How does a binder grip a surface that mixes greasy side chains with polar ones? Rings and hydrocarbon groups reward a close fit, while amides and charges need partners to replace the water they lose on burial. The target here, an adhesin from Enterobacterales, poses both problems to a nanobody.

Target sequence, possibly one domain of the protein: MLAGIILPGKKVPNVSTGIISESVAFSTKQLDKKFKHAADFDVTTTRKNGDTIAEYQTAIKSHLDNKTTYEHGTYLLVPESKVFFNPQTNNVVVVDKSGNFVSGWKLDPQTKQYENFINNGTLR

Starting nanobody: EVQLVESGGGLVQPGGSLRLSCAASGRTSDIGIMAWFRQAPGQEREFVAGILVKKDVTLYADSVRGRFTNSRDNSKNTLYLQMNSLRAEDTAVYYCAAAGNGAPGFRLRSKYYDYWGQGTLVTVSS

Predicted starting complex, target first:
């Protein structure tokens, strides 16, 4: 079992060295706030309750722990954030500098925003 | 210096398959990304699929997702593109491209690639 371990003075390990979701903190309040994006992660119910919020958290963890997900870029609205991108689904998950889940959504590959993110690592 | 040579193009019927190869030689240890681009007559080069060499992760253009598969032979520095369920709109000259280890991510525009092959023609026609 490999776990993400944060040592004093070190950043969260990259995807290749541990289980990313174990180093990410999830708050029920933030999951509730961002539930509008749950369909992008195949959580298609619109009913929001404890069970569906837990389903959403599980879907985010599955994205973070997917073999093809890798760290790429920063979300400009959250300074020093990390973005975890999956090139198979085009989904991103944003984690702030303290390790808290911020948000996630599916990127549209037909947009200039997608091209800029892929080429330059700048998520807006 | 890196040299890239494509092969495997040809004429195929709609619904058919082809496998393209891109053999890389020279200073191949400096390559960070390899990609396939294609160019239909009168159009700009279009990204098809790319692979991050060290991470072994592939990004596909939306138009080919589910139909095309990248793979690499680690021992030969050769990138393959398996193209299934071919359509008339896949007709193009296919180019292999490569860029160095300077940036950690995919690149969707041809201007970001330093090395190019001569191209191999794929024609999908009845």
């Amino acid at each position: 079992m490999l776990a993400g371990i944060i040592l004093p003075g070190k950043k969260v390990p990259n995807v290749s060295t541990g289980i990313i979701s174990e180093s990410v903190a999830f708050s029920t309040k933030q999951l509730d706030k961002k539930f509008k994006h749950a369909a992008d992660f195949d959580v298609t119910t619109t009913r929001k309750n404890g069970d569906t919020i837990a389903e959403y958290q599980t879907a985010i963890k599955s994205h973070l722990d997917n073999k093809t997900t890798y760290e790429h870029g920063t979300y400009l609205l959250v300074p020093e954030s990390k973005v975890f991108f999956n090139p198979q689904t085009n989904n991103v998950v944003v984690v702030d500098k303290s390790g808290n889940f911020v948000s996630g959504w599916k990127l549209d590959p037909q947009t200039k925003q997608y091209e800029n993110f892929i080429n330059n690592g700048t998520l807006r | 210096e890196v040299q890239l040579v494509e092969s495997g193009g040809g004429l195929v019927q709609p619904g058919g398959s082809l496998r393209l190869s891109c053999a890389a030689s020279g200073r191949t240890s400096d390559i960070g990304i390899m990609a396939w681009f294609r160019q239909a007559p009168g159009q700009e080069r279009e990204f098809v699929a790319g692979i991050l060499v060290k991470k072994d992760v592939t990004l596909y253009a939306d138009s080919v997702r589910g139909r095309f598969t990248n793979s690499r032979d680690n021992s030969k520095n050769t990138l393959y593109l398996q193209m299934n369920s071919l359509r008339a709109e896949d007709t193009a000259v296919y180019y292999c491209a490569a860029a160095g280890n300077g940036a950690p991510g995919f690149r969707l525009r041809s201007k970001y690639y330093d090395y190019w092959g001569q191209g191999t023609l794929v024609t999908v026609s009845s």

Numbering runs sequentially along each chain, without an antibody scheme. Every structure is a model, and every statement about binding is a prediction computed from it, with nothing measured.

The site includes the target's Tyr70 on a strand, Thr68, Pro87, Gln88 and Pro109 in loops, and Tyr114, Glu115, Ile118 and Asn119 in a helical stretch. Each step makes one substitution in the reference, the best design so far, which is initially the starting nanobody.

## Step 1: position 57

What happens on changing the binder's Val57 to Gly, in CDR2?

Prediction: Computed binding goes down sharply. Valine rests against the target's Pro87, whereas the glycine variant cannot be placed on the target with confidence. Glycine removes the nonpolar side chain and loosens the backbone, and either could undermine this contact. The reference keeps valine.

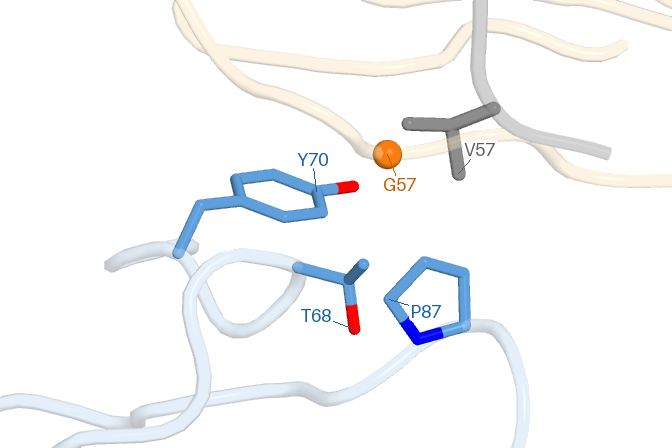
Val57 to Gly near the target's Thr68, Tyr70 and Pro87, with the old side chain gray, the new one orange and target residues blue, as in all close-ups. These views use one predicted model apiece and draw its polar contacts as dashes; some don't hold up in repeat predictions, and the text doesn't count them.

## Step 2: position 112

In the binder's CDR3, what is the effect of Tyr112 to Ser?

Prediction: Predicted binding is weaker. The tyrosine lies against the target's Asn119, and with serine the model finds no reliable arrangement of the complex. Serine retains a hydroxyl but lacks the ring, which suggests that reach and a broad surface matter here. Tyrosine stays.

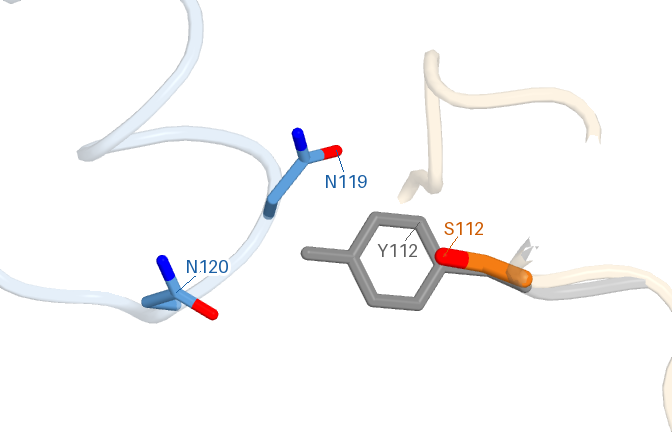
Tyr112 to Ser, laid onto the reference pose, near the target's Asn119 and Asn120.

## Step 3: position 108

How does the design respond to Leu108 to Tyr, also in CDR3?

Prediction: There is a large drop in computed binding. Leucine nestles among the target's Tyr114, Glu115 and Ile118, while its backbone forms a hydrogen bond to Asn119. The variant's placement is uncertain. A long, rigid ring with a polar tip probably fits poorly where a compact branched group sits, and the substitution is dropped.

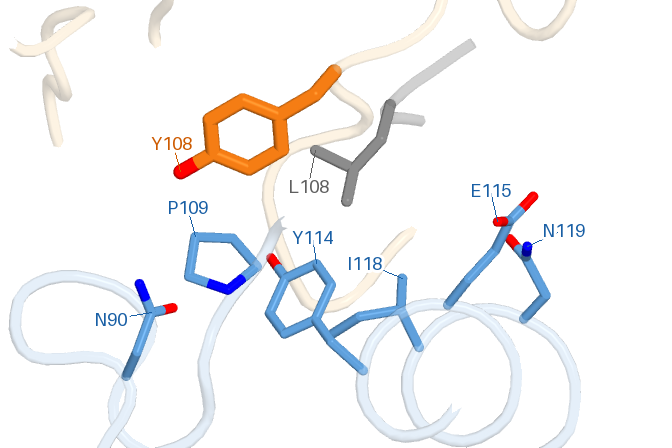
Leu108 to Tyr, with the target's Tyr114, Glu115, Ile118 and Asn119 among the residues drawn.

## Step 4: position 104

What follows from Pro104 to Gly in the binder's CDR3?

Prediction: Computed binding goes up. Both residues only graze the target's Tyr70, so the contacts do not explain the gain. Proline restricts the backbone and glycine frees it, which may let the loop settle more comfortably. Gly104 enters the reference.

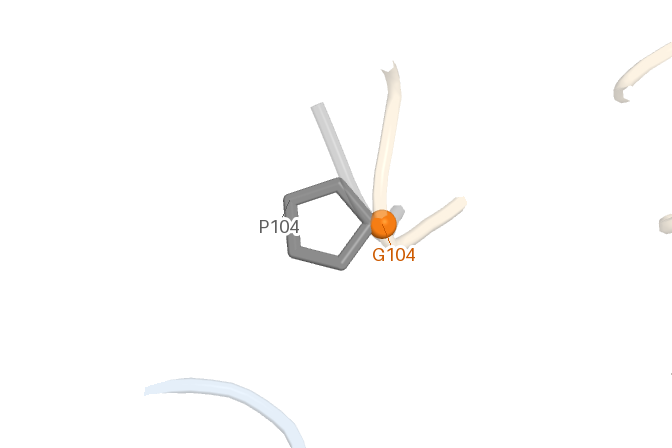
Pro104 to Gly, with no target residue close enough to be drawn.

## Step 5: position 57

Back in CDR2, what does Val57 to Ile do?

Prediction: This variant has stronger predicted binding. In the current reference, valine touches the target's Thr68 and Pro87; isoleucine keeps both and also reaches Tyr70. Its extra carbon plausibly fills space beside the aromatic ring while preserving valine's branched shape. Together with the glycine result, this suggests that the position benefits from nonpolar bulk. Ile57 is carried forward.

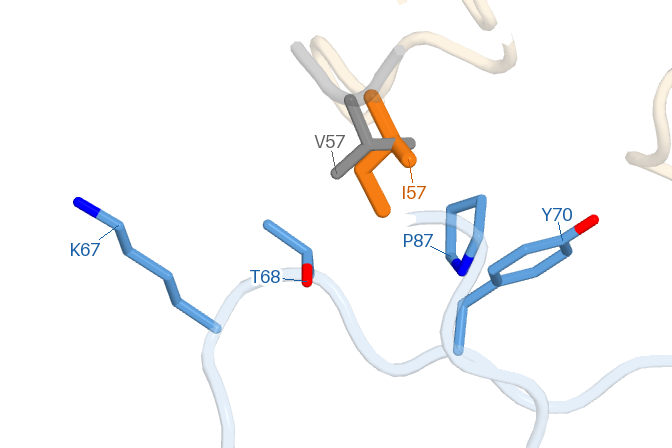
Val57 to Ile near the target's Lys67, Thr68, Tyr70 and Pro87.

## Step 6: position 112

With Gly104 and Ile57 in place, how does the binder's Tyr112 to Ser fare?

Prediction: Computed binding falls steeply. Tyrosine still leans on the target's Asn119 in the reference, and the serine variant again has no dependable pose. The gains elsewhere apparently cannot make up for the missing ring, so tyrosine remains.

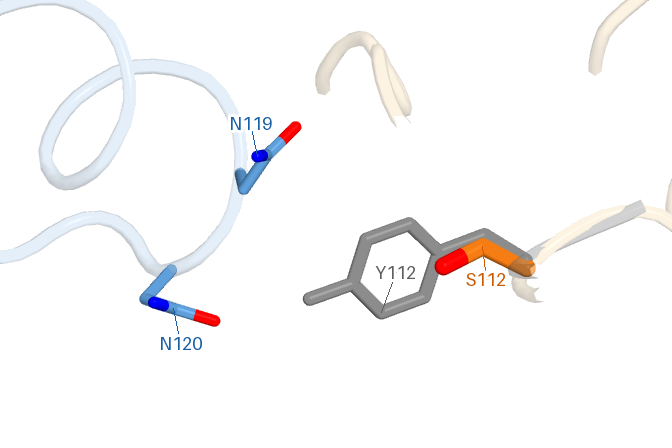
Tyr112 to Ser, overlaid on the current reference pose, beside the target's Asn119 and Asn120.

## Step 7: position 106

What comes of Phe106 to Ser in CDR3?

Prediction: Predicted binding is much weaker. Phenylalanine presses against the target's Tyr70 and Pro87, two rings well suited to an aromatic partner. With serine, the model cannot settle on how the proteins meet. A small polar group presumably leaves this patch uncovered, and the reference is unchanged.

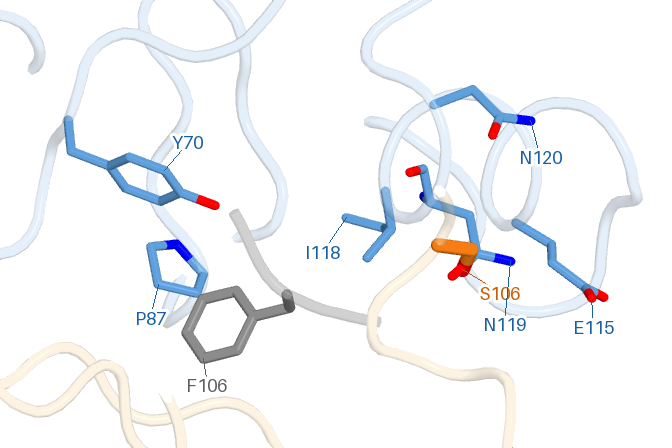
Phe106 to Ser, laid onto the reference pose, with target residues including Tyr70, Pro87 and Ile118.

## Step 8: position 112

How does Tyr112 to His in the binder's CDR3 compare with the reference?

Prediction: Computed binding goes down. Tyrosine's contact with the target's Asn119 disappears, and histidine makes no lasting contact of its own. Although aromatic, histidine is smaller and more polar, so it may fall short of the surface that tyrosine covers. It is not kept.

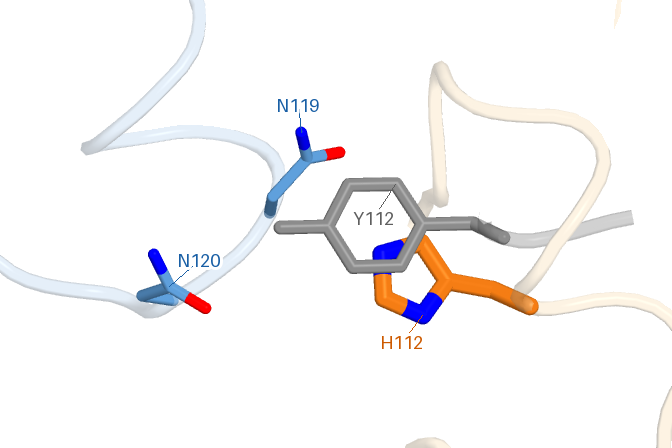
Tyr112 to His near the target's Asn119 and Asn120.

## Step 9: position 109

What is the result of the binder's Arg109 to Asn, in CDR3?

Prediction: The substitution weakens predicted binding. Arginine forms a salt bridge with the target's Glu115, while the shorter, neutral asparagine merely brushes Asn119. The binder's Arg107 gains contact with Asn119 and a hydrogen bond to its backbone, but this seems too little to replace the charge pair. Arg109 stays.

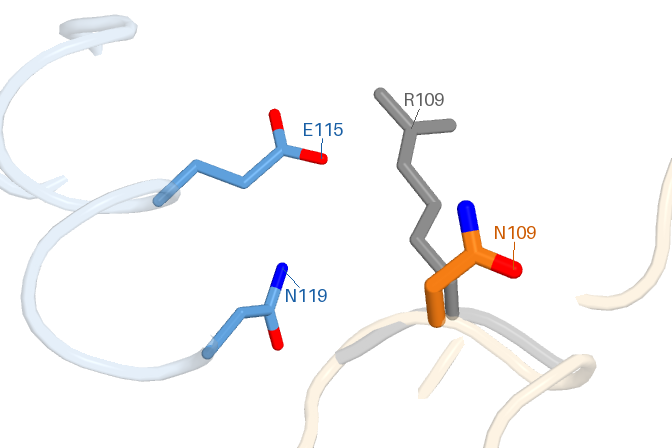
Arg109 to Asn near the target's Glu115 and Asn119.

## Step 10: position 106

Where does Phe106 to Tyr in CDR3 leave the design?

Prediction: Computed binding goes down by a wide margin. Tyrosine touches the target's Tyr70 and Pro87 just as phenylalanine does. Elsewhere, the binder's Arg107 gains a hydrogen bond to the backbone of the target's Asn119, and the binder's Tyr112 loses its contact with that residue. The added hydroxyl may be awkward to bury and may shift the loop, though the contacts alone hardly account for so large a loss. Phenylalanine is retained.

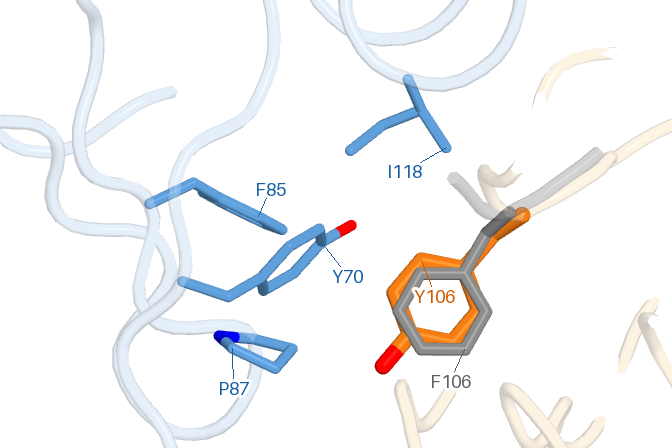
Phe106 to Tyr near the target's Tyr70, Phe85, Pro87 and Ile118.

## Step 11: position 112

What does the model make of Tyr112 to Trp in the binder's CDR3?

Prediction: Predicted binding is far weaker. Where tyrosine sits against the target's Asn119, tryptophan leaves the whole pose in doubt. Its double ring may be too wide. Since serine and histidine also lose ground, the position seems to favor tyrosine's particular size and shape, and the reference keeps it.

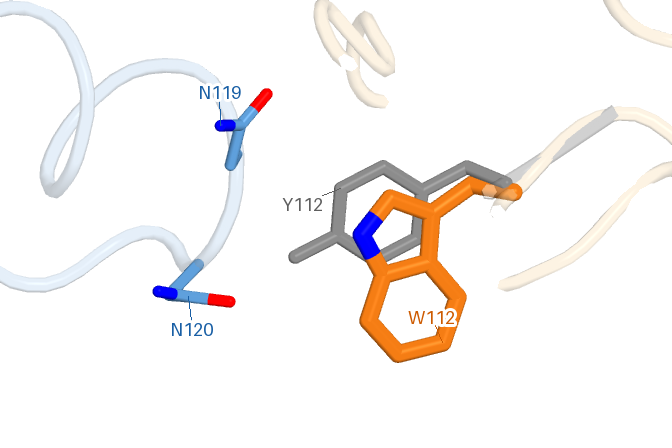
Tyr112 to Trp, laid onto the reference pose, near the target's Asn119 and Asn120.

## Step 12: position 107

How does Arg107 to Lys in CDR3 affect the complex?

Prediction: Computed binding rises. In the current reference, arginine only skims the target's Ile118 and Asn119. Lysine lies against Asn119 and donates a hydrogen bond to its backbone. The positive charge is conserved, so the slimmer end group probably fits better. Arginine makes a similar bond in steps 9 and 10, where predicted binding falls, so the bond seems useful only if the other contacts survive. Lys107 joins the reference.

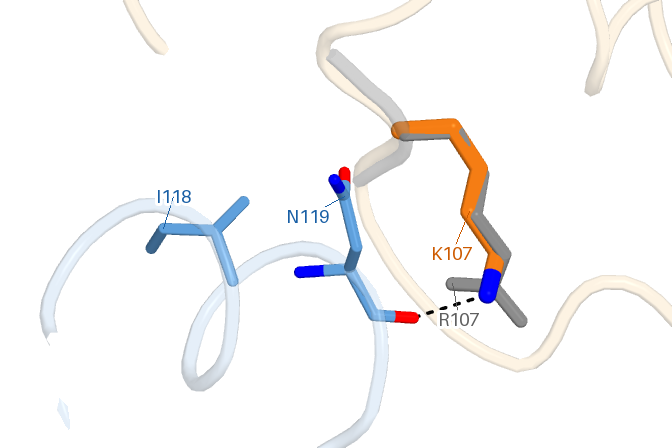
Arg107 to Lys near the target's Ile118 and Asn119.

## Step 13: position 52

What changes with Leu52 to Asp in the binder's CDR2?

Prediction: The variant's predicted binding is weaker. Leucine rests on the target's Tyr70, whereas aspartate holds no stable contact. The binder's Ile57 also loses the target's Pro87, although the binder's Leu59 picks up the target's Phe85. A short, charged side chain is probably a poor partner for an aromatic face, and leucine stays.

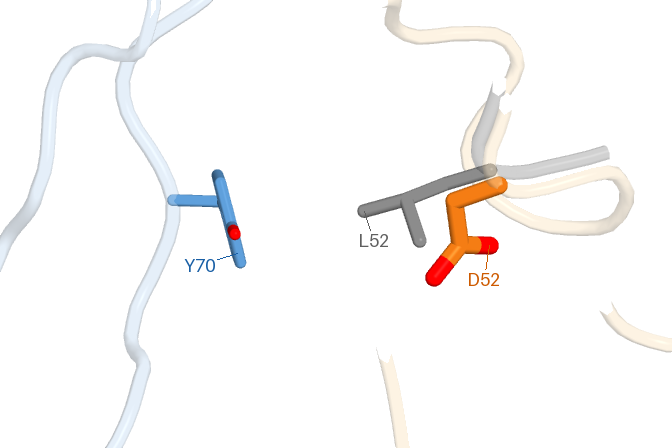
Leu52 to Asp beside the target's Tyr70.

## Step 14: position 99

What is the effect of Ala99 to Leu, near the start of CDR3?

Prediction: Computed binding is essentially unchanged. Neither residue makes sustained contact with the target, so the added bulk appears to have nothing there to engage. The binder's Phe106 loses its contact with the target's Pro87, without a clear net cost. The reference keeps alanine.

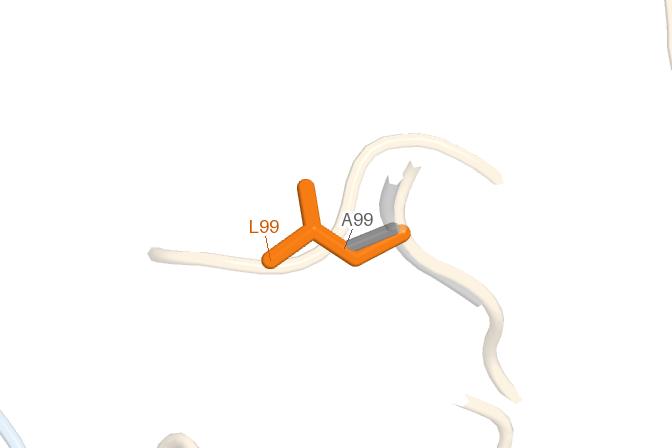
Ala99 to Leu, with no target residue near enough to be drawn.

## Step 15: position 30

In the binder's CDR1, what follows from Asp30 to Ser?

Prediction: Predicted binding holds about level. Neither aspartate nor serine has a persistent partner on the target, which probably explains why removing the charge matters so little. The substitution is not carried forward.

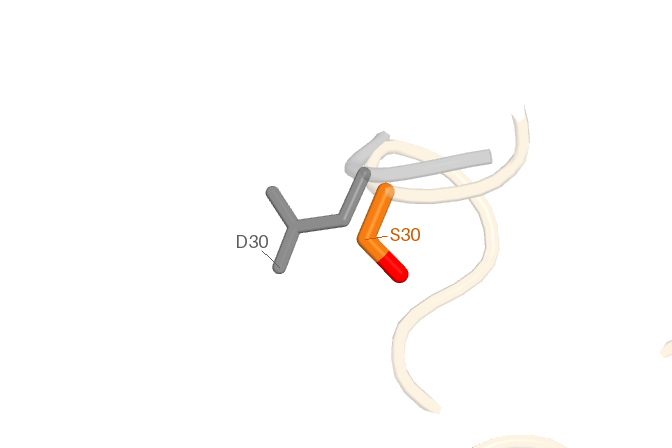
Asp30 to Ser, with no target residue within drawing range.

## The resulting design

The best design is the reference from step 12, combining Pro104 to Gly, Val57 to Ile and Arg107 to Lys. Its predicted binding is much stronger than that of the starting nanobody, and its interface is modeled with confidence.

Final sequence: EVQLVESGGGLVQPGGSLRLSCAASGRTSDIGIMAWFRQAPGQEREFVAGILVKKDITLYADSVRGRFTNSRDNSKNTLYLQMNSLRAEDTAVYYCAAAGNGAGGFKLRSKYYDYWGQGTLVTVSS

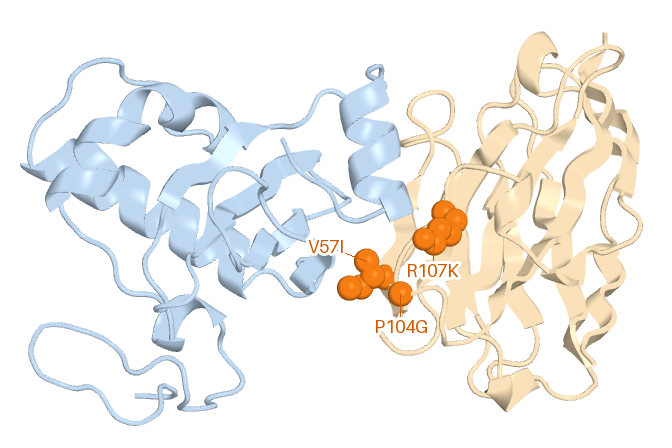
The whole final complex, with the target pale blue, the binder pale orange and the side chains that differ from the start as orange spheres.

## What this target wants

The predictions favor nonpolar cover over the target's Tyr70 and Pro87, supplied by the binder's Leu52, Ile57 and Phe106. The binder's Lys55 and Leu59 also touch this patch. Nearby, its Thr58 and Arg65 form hydrogen bonds with the target's Gln88 and Pro87, and its Asp62 meets the target's Pro109, though none of these five binder positions is varied.

Along the helical stretch, the predictions favor a compact leucine at binder position 108, arginine at 109 to pair with the target's Glu115, and Lys107 and Tyr112 against the target's Asn119. Glycine is preferred to proline at binder position 104, possibly for its flexibility.

In the binder, they argue against stripping the side chain from 57, adding negative charge at 52, removing the positive charge at 109, or making 106 more polar, even by one hydroxyl. They also disfavor tyrosine at 108 and both the smaller and larger replacements tried at 112. The substitutions at 30 and 99, which make no steady contact with the target, leave computed binding about where it is.